Mutating a minibinder against a Methanomicrobiales Mrr domain protein

The target is a restriction endonuclease type IV Mrr domain-containing protein from Methanomicrobiales.

Target sequence: MYDSLFDITIKRVQSWSPEREYPKEPDYSDDLWRFLSQRISSATVTRDDKNDKKGLDLGIRQDSMYGIRSVGIELKRNFKSARGLKELVGQLETKGRHYDDIIILFIGETSNNMIVKTREWIRGKADPITGISSKHYKIIIKGSKIP

Starting binder sequence: SIIESLRAARRSPDPRERVREVLRRLEAEYERRARRADIEDEAAQAELRQLRNIVRHLQGILERYANASDEVLRQVLRHLIRDIEASQ

Backbone model:
Amino acid sequence: MYDSLFDITIKRVQSWSPEREYPKEPDYSDDLWRFLSQRISSATVTRDDKNDKKGLDLGIRQDSMYGIRSVGIELKRNFKSARGLKELVGQLETKGRHYDDIIILFIGETSNNMIVKTREWIRGKADPITGISSKHYKIIIKGSKIP
Amino acid sequence: SIIESLRAARRSPDPRERVREVLRRLEAEYERRARRADIEDEAAQAELRQLRNIVRHLQGILERYANASDEVLRQVLRHLIRDIEASQ
């Protein structure tokens, strides 16, 4: 099967475990950035929230003979509140526009209700007739076992 | 198969138009499968993502090589065919 940049990135994020417990959410984004930079050699991995100030936590970009592809990652730690959901949705609707596909990564204690609501939001974005051109989303959940 | 369609496009006297025809057929196939696929069926969703990847490559090829000669386009298609074959 011919894997897309999105599929490759999903697989690598699914295999990721942080090297240690960190005090702040951006520290986990730094850890993931180092991990992905070493494991997606066909692409450039950047901290887009720092580098461009207009992007999600990470951007993964591949420029191949078949065109430019991009994946954005937004990481949320201990995602449990309606306020947090509104913030996430706002970031996806604005900063997410810069990417072909998006991974939403939940780490730490994530409430099931918030996961369900995020899936409902994604379903509202699906267009059953024109989905080929629309942005795809993947939710990845790393449980409270992240050190 | 997709590979045979791309091989035929590469041999065509008008490879650009043949790629557009392949692209239209694959887009229609994606839409048909996407309507039937359960969003919670990960295997089906993975297959959809792979089909979409090929569609996006053809779109990118048509865009990036819009002003290129037919021979350049044939060479790009040869590389795409080999990349797809290598992943099987």
């Amino acid at each position: 099967m011919y894997d897309s940049l999105f599929d490759i990135t999903i697989k690598r994020v699914q295999s990721w475990s942080p090297e240690r417990e960190y005090p702040k959410e951006p520290d986990y984004s730094d850890d993931l950035w180092r991990f992905l930079s070493q494991r997606i050699s066909s692409a450039t991995v950047t901290r887009d929230d720092k580098n461009d100030k207009k992007g999600l936590d990470l951007g993964i970009r591949q420029d191949s003979m078949y065109g430019i592809r991009s994946v954005g990652i937004e990481l949320k730690r201990n995602f449990k509140s309606a306020r947090g959901l509104k913030e996430l949705v706002g970031q996806l609707e604005t900063k997410g526009r810069h990417y072909d596909d998006i991974i939403i990564l939940f780490i730490g204690e994530t409430s099931n209700n918030m996961i369900v609501k995020t899936r409902e939001w994604i379903r509202g974005k699906a267009d059953p007739i024109t989905g080929i051109s629309s942005k795809h989303y993947k939710i990845i959940i790393k449980g409270s076992k992240i050190p | 198969s997709i590979i045979e369609s791309l091989r035929a496009a590469r041999r065509s006297p008008d490879p650009r138009e043949r790629v557009r025809e392949v692209l239209r057929r694959l887009e229609a196939e994606y839409e048909r499968r996407a309507r039937r696929a359960d969003i919670e069926d990960e295997a089906a969703q993975a297959e959809l993502r792979q089909l979409r990847n090929i569609v996006r490559h053809l779109q990118g090829i048509l865009e990036r090589y819009a002003n290129a000669s037919d021979e350049v386009l044939r060479q790009v298609l040869r590389h795409l065919i080999r990349d797809i074959e290598a992943s099987q």

Every structure and binding effect described here is computed, not measured.

1. The first trial changes the binder from R to Q at position 35 and D to N at position 83. R35, in helix 2, grazes target P128 and I129; D83, in helix 4, lies against target Y2 and Y66 and hydrogen-bonds to Y66. Does the variant retain less predicted affinity than its parent, the starting design? Result: Yes, far less, and the parent stays. No reliable bound arrangement emerges, so contacts cannot explain the loss or assign it to either mutation.

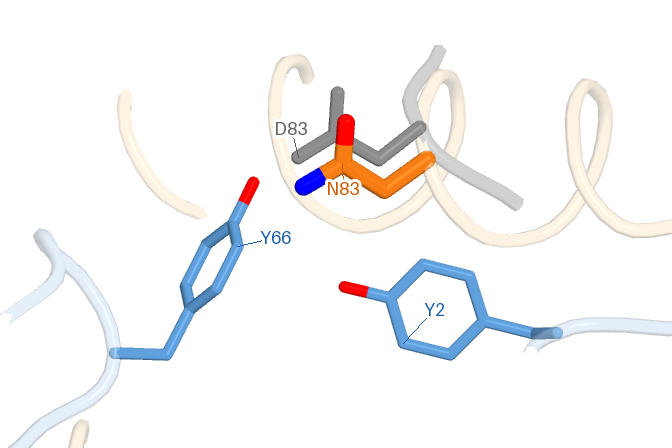
D to N at position 83, overlaid on the parent's pose, with the old side chain gray, the new one orange and target Y2 and Y66 blue. Each close-up shows one of several predicted models, with close polar atoms joined by dashes; the text follows the consensus of the predictions, so the two can differ.

2. Helix 3 takes R to Y at position 49 and H to F at position 57. R49 touches target F6 and forms a salt bridge with D7; H57 touches target Y2 and Y66 and hydrogen-bonds to Y2. Is predicted binding preserved, improved or reduced? Result: Reduced, so both are dropped. Y49 hydrogen-bonds to target S4 and meets F6 and H136, while F57 contacts target Y2, Y66 and R69. The rings probably fail to repay the lost polar links, which include binder E42's salt bridge to target K138.

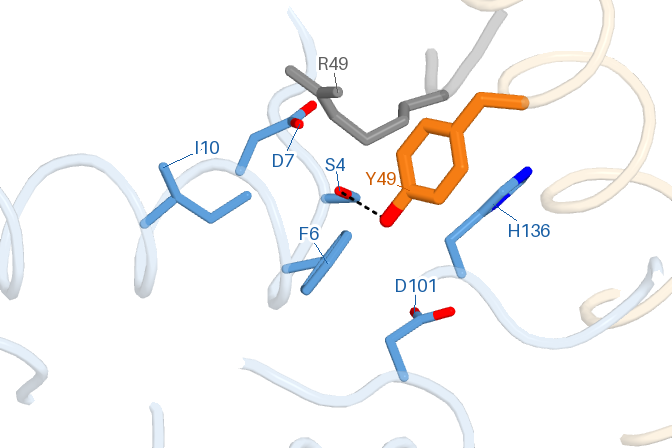
R to Y at position 49, with target S4, F6, D7 and H136.

3. The mutation is H to N at position 57, replacing the ring that sits against target Y2 and Y66. Does it bring about stronger predicted binding than the parent's? Result: Yes, and the variant becomes the parent. N57 keeps the hydrogen bond to target Y2 and the contact with Y66, and adds a hydrogen bond to target R69. Binder N53 also gains one to target Y2. A compact amide, able to donate and accept at once, seems well suited to linking these polar groups.

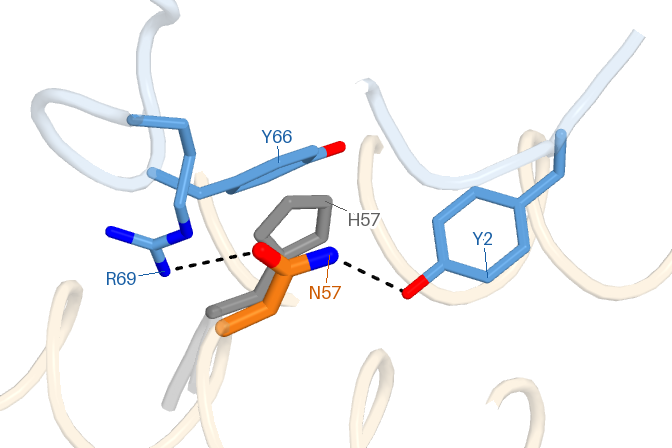
H to N at position 57, with target Y2, Y66 and R69.

4. Next comes N to E at position 53, in helix 3, where N53 hydrogen-bonds to target Y2 and rests against Y2 and S4. Does the variant enhance modelled binding? Result: No, it is essentially unaltered, and N53 stays. E53 forms a salt bridge with target R69 but lets go of Y2, as does binder I54. The new charge pair may only offset those losses.

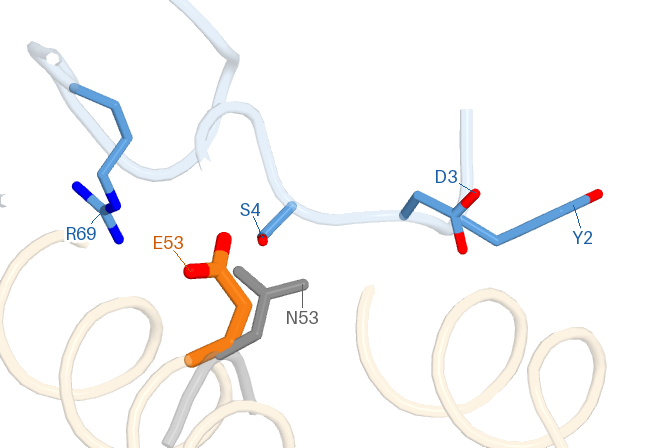
N to E at position 53, with target Y2, S4 and R69.

5. This trial makes R to K at position 35, where the parent's arginine leans on target P128. Is the predicted effect beneficial, detrimental or neutral? Result: Neutral, and the mutation is not kept. K35 finds no lasting partner on the target, which suggests that the P128 contact contributes little.

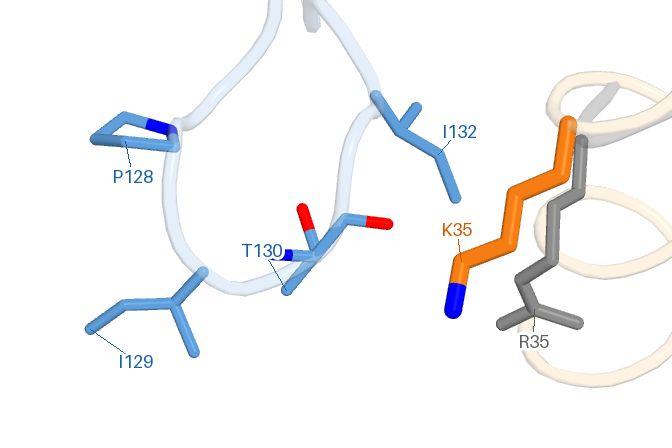
R to K at position 35, with target P128, I129, T130 and I132.

6. The mutations are Q to Y at position 59, in helix 3, and V to Y at position 76, in helix 4. Q59 brushes target I132, and V76 sits against target M65 and Y66. Would the pair be worth keeping for predicted binding? Result: Not especially; it barely changes, and the parent stays. Y59 makes no steady contact, and Y76 keeps only target M65. New contacts between binder R52 and target I132 may balance the lost packing.

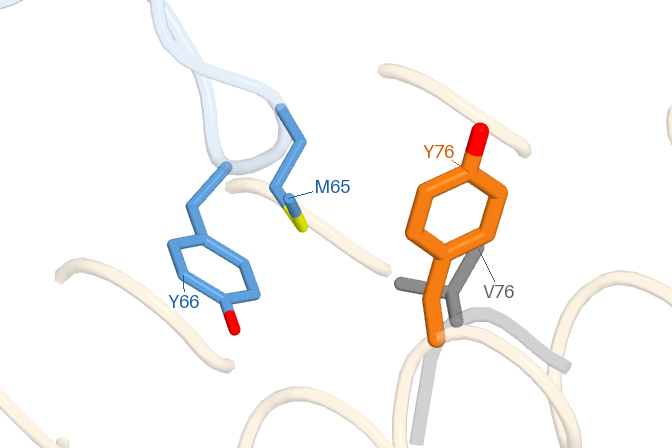
V to Y at position 76, with target M65 and Y66.

7. This trial combines E to A at position 31, in helix 2, with D to A at position 83. E31 skims target residues P128 to I132; D83 touches target Y2 and hydrogen-bonds to Y66. Does the variant retain less predicted affinity than the parent? Result: Yes, and it is set aside. A31 has no stable contact. A83 still touches target Y2, but a methyl group cannot hydrogen-bond to Y66, and binder N53 loses its bond to target Y2. Those missing bonds are a plausible cause, though neither mutation is tested alone.

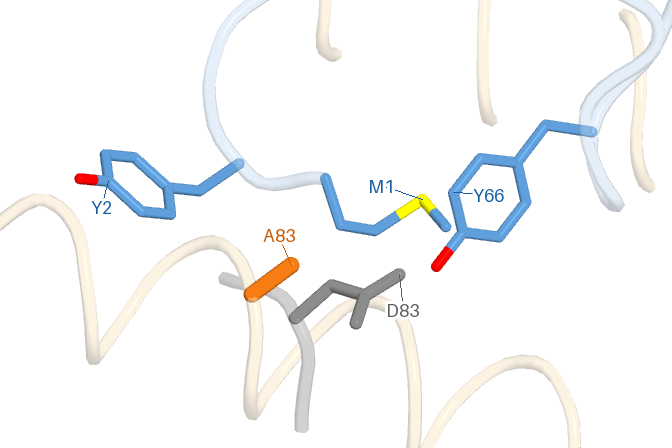
D to A at position 83, with target M1, Y2 and Y66.

8. In helix 3, E to D at position 42 shortens the acid that pairs with target K138. Is computed binding preserved, improved or reduced? Result: Preserved, and the parent keeps E42. D42 makes the same salt bridge, perhaps because the flexible lysine can adjust to either length.

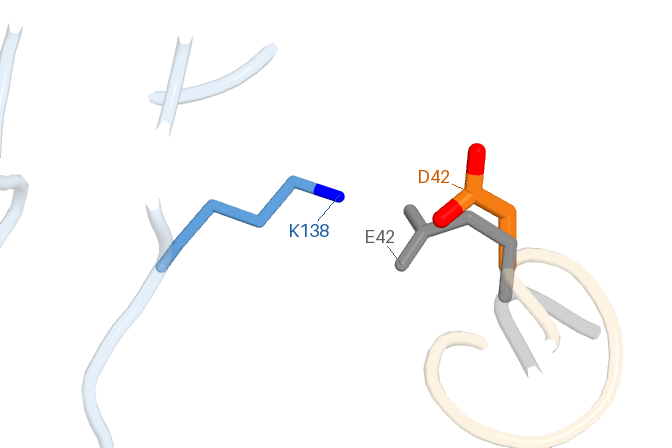
E to D at position 42, with target K138.

9. The binder takes Y to T at position 30, in helix 2, and R to W at position 56, in helix 3. Y30 contacts target I132 and H136, hydrogen-bonding to the latter; R56 has a salt bridge to target D101 and a backbone hydrogen bond to R69. Does stronger predicted binding follow? Result: No, it weakens, and the parent stands. T30 loses steady contact. W56 keeps the backbone bond and lies against target R69 and D100, but has no charge to offer D101. Losing the tyrosine's contacts, the salt bridge or both could explain the decline.

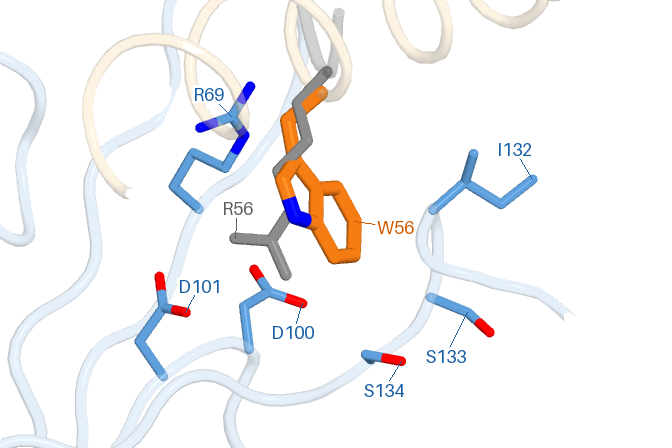
R to W at position 56, with target R69, D100 and D101.

10. This trial pairs I to L at position 39, in the loop before helix 3, with D to E at position 83. I39 touches target I122; D83 touches target Y2 and hydrogen-bonds to Y66. Does the variant enhance predicted binding? Result: Yes, and it becomes the parent. L39 reaches target R119 as well as I122, while E83 contacts and hydrogen-bonds to both target tyrosines. The longer acid plausibly spans them better, although the leucine may share the credit.

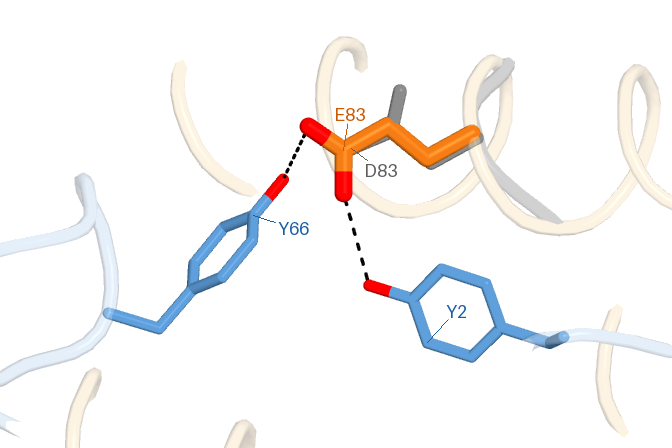
D to E at position 83, with target Y2 and Y66.

11. N to E at position 53 returns in this parent, where N53 hydrogen-bonds to the backbone of target Y2 and touches Y2 and S4. Which label fits the prediction: beneficial, detrimental or neutral? Result: Detrimental, so N53 stays. E53 again pairs with target R69, but the backbone bond disappears, and binder L80 and E83 lose their packing against target Y2. The exchange that broke even in trial 4 seems to cost more now that the contacts around Y2 have changed.

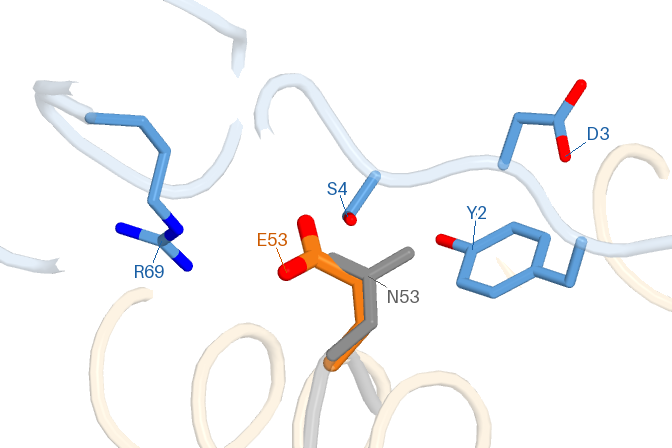
N to E at position 53, with target Y2, D3, S4 and R69.

12. The mutations are E to F at position 40, in the loop, and S to A at position 87, near the end of helix 4. E40 touches target R119 and forms a salt bridge with R123; S87 touches target Y2 and hydrogen-bonds to the backbones of M1 and Y2. Would they be worth adopting? Result: Yes, predicted binding improves, and this is the new parent. F40 lies across target R119, I122 and R123. A87 keeps the backbone bond to target M1 and nestles against M1 and Y2. Arginine stems and isoleucine offer a ring nonpolar surface, so added packing may outweigh the lost polar links, though the two mutations are not separated.

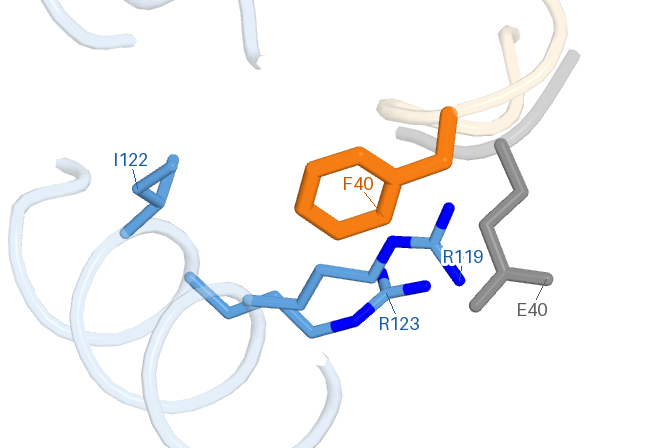
E to F at position 40, with target R119, I122 and R123.

13. The same sites now take F to V at position 40 and A to K at position 87. F40 covers target R119, I122 and R123, and A87 holds target M1 and Y2. Does the variant retain less computed affinity than the parent? Result: Yes, much less, and it is discarded. V40 reaches only target R119. K87 gains a salt bridge to target D3 but loses M1, including the backbone bond. Valine may be too small for its patch, and lysine too long for its site.

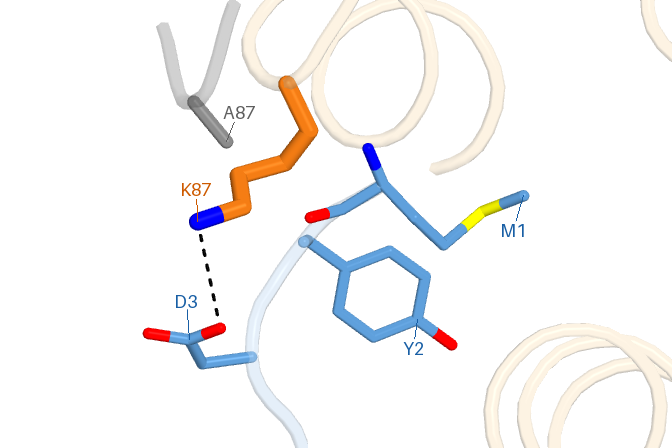
A to K at position 87, with target M1, Y2 and D3.

14. This trial makes R to Y at position 56 and N to D at position 57. R56 pairs with target D101 and has backbone-mediated hydrogen bonds with R69 and S134; N57 hydrogen-bonds to target Y2 and R69 and touches Y66. Is predicted binding preserved, improved or reduced? Result: Greatly reduced, and the parent remains. Y56 keeps the hydrogen bonds but loses the salt bridge. D57 forms one with target R69, while binder E83 loses its bond to target Y2. Likely costs are the broken pairing with D101 and the burial of a new charge among aromatic rings.

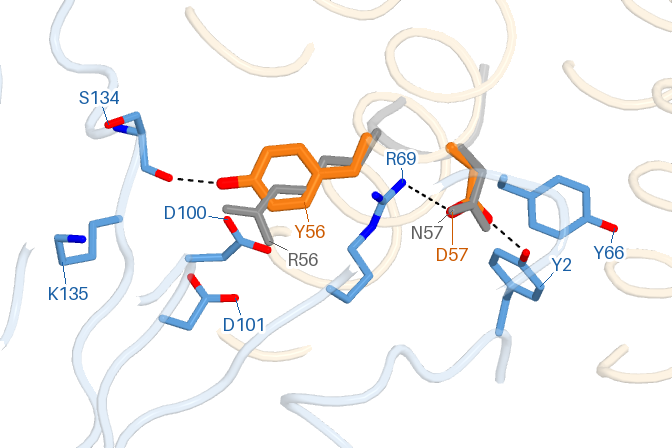
R to Y at position 56 and N to D at position 57, with target Y2, Y66, R69, D101 and S134.

15. Helix 4 takes H to M at position 79 and L to V at position 80. H79 touches target M65; L80 contacts target Y2 and Y66, and its backbone hydrogen-bonds to Y66. Does the pair bring about stronger modelled binding? Result: No, it weakens sharply, and neither is kept. M79 still meets target M65, but V80 keeps only its packing against Y66, and binder N53 loses hold of target Y2. The contacts point toward the shorter valine, without proving it responsible.

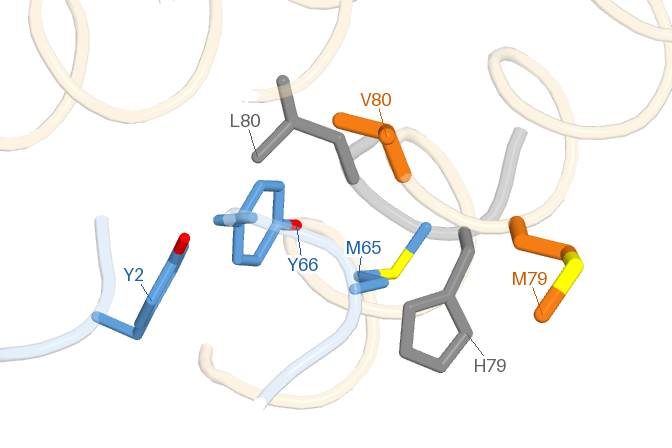
H to M at position 79 and L to V at position 80, with target Y2, M65 and Y66.

16. Here L to D at position 39 accompanies L to Y at position 80. L39 rests on target I122 and R123, and L80 spans target Y2 and Y66. Does the variant enhance predicted binding? Result: No, it reduces it greatly, and both leucines stay. D39 forms a salt bridge with target R123, but binder F40 comes away from I122 and R123. Y80 loses target Y2 and the backbone bond to Y66. The charge may disrupt the loop's nonpolar packing, and the ring may fit poorly beside the target tyrosines.

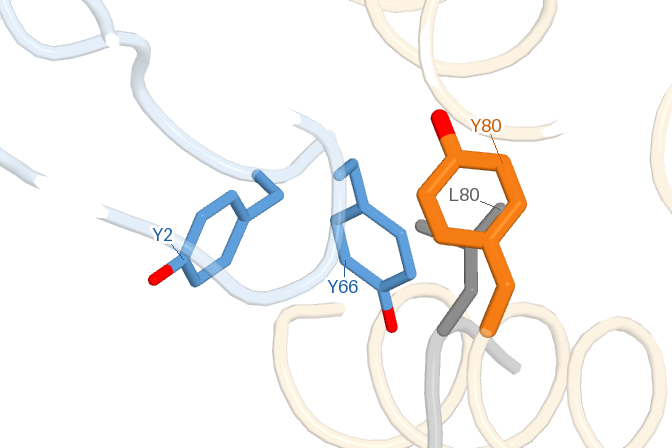
L to Y at position 80, with target Y2 and Y66.

17. The mutations are R to T at position 49 and L to I at position 80. R49 lies along target F6, D7 and I10, pairing with D7, and L80 touches target Y2 and Y66. Would they be worth keeping? Result: No, predicted binding declines steeply, and the parent stays. T49 only grazes target D7. I80 preserves the contacts with target Y66 but loses Y2, as valine and tyrosine do. Threonine's short reach and isoleucine's different branching could both contribute.

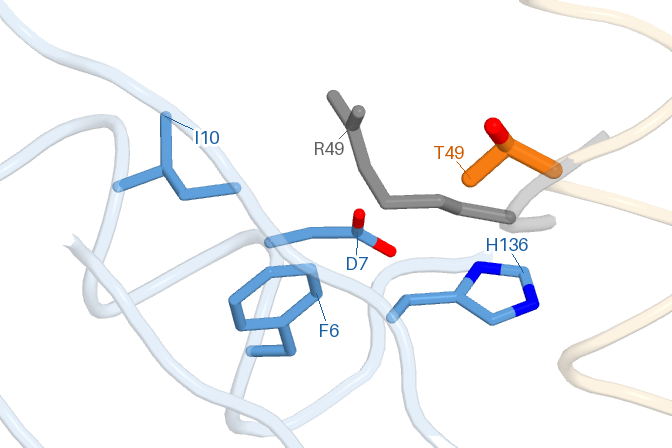
R to T at position 49, with target F6, D7, I10 and H136.

The best design is the variant from trial 12, predicted to bind far better than the start, with a confidently modelled interface. It carries I to L at position 39, E to F at position 40, H to N at position 57, D to E at position 83 and S to A at position 87.

Final binder sequence: SIIESLRAARRSPDPRERVREVLRRLEAEYERRARRADLFDEAAQAELRQLRNIVRNLQGILERYANASDEVLRQVLRHLIREIEAAQ

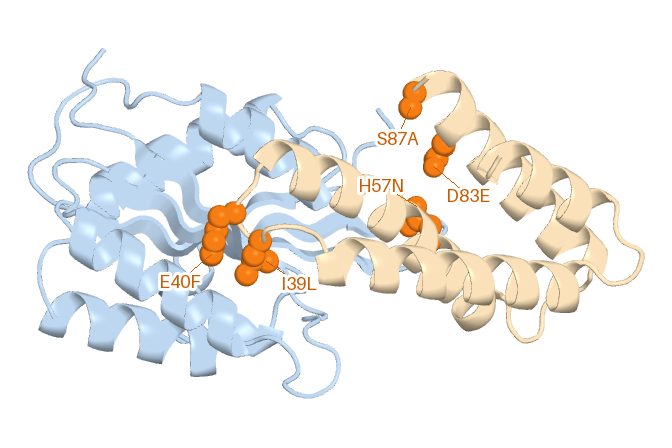
The final complex, with the target pale blue, the binder pale orange and the side chains that differ from the start as orange spheres.

The predictions favor a binder that surrounds target Y2 and Y66, with neutral amides at positions 53 and 57, leucine at 80, glutamate at 83 and a small residue at 87 beside target M1. They also favor leucine at 39 and phenylalanine at 40 against target R119, I122 and R123, arginines at 49 and 56 for target D7 and D101, and tyrosine at 30 for target H136. Of these preferences, only those at 53 and 57 rest on single mutations. Either acid serves at 42, and the lysine tried at 35 and tyrosines at 59 and 76 make little difference.

The changes to avoid, by these predictions, are reshaping L80, removing the acid at 83 or the arginines at 49 and 56, and giving up packing or hydrogen bonds for a new salt bridge, an exchange that improves none of the variants that make it.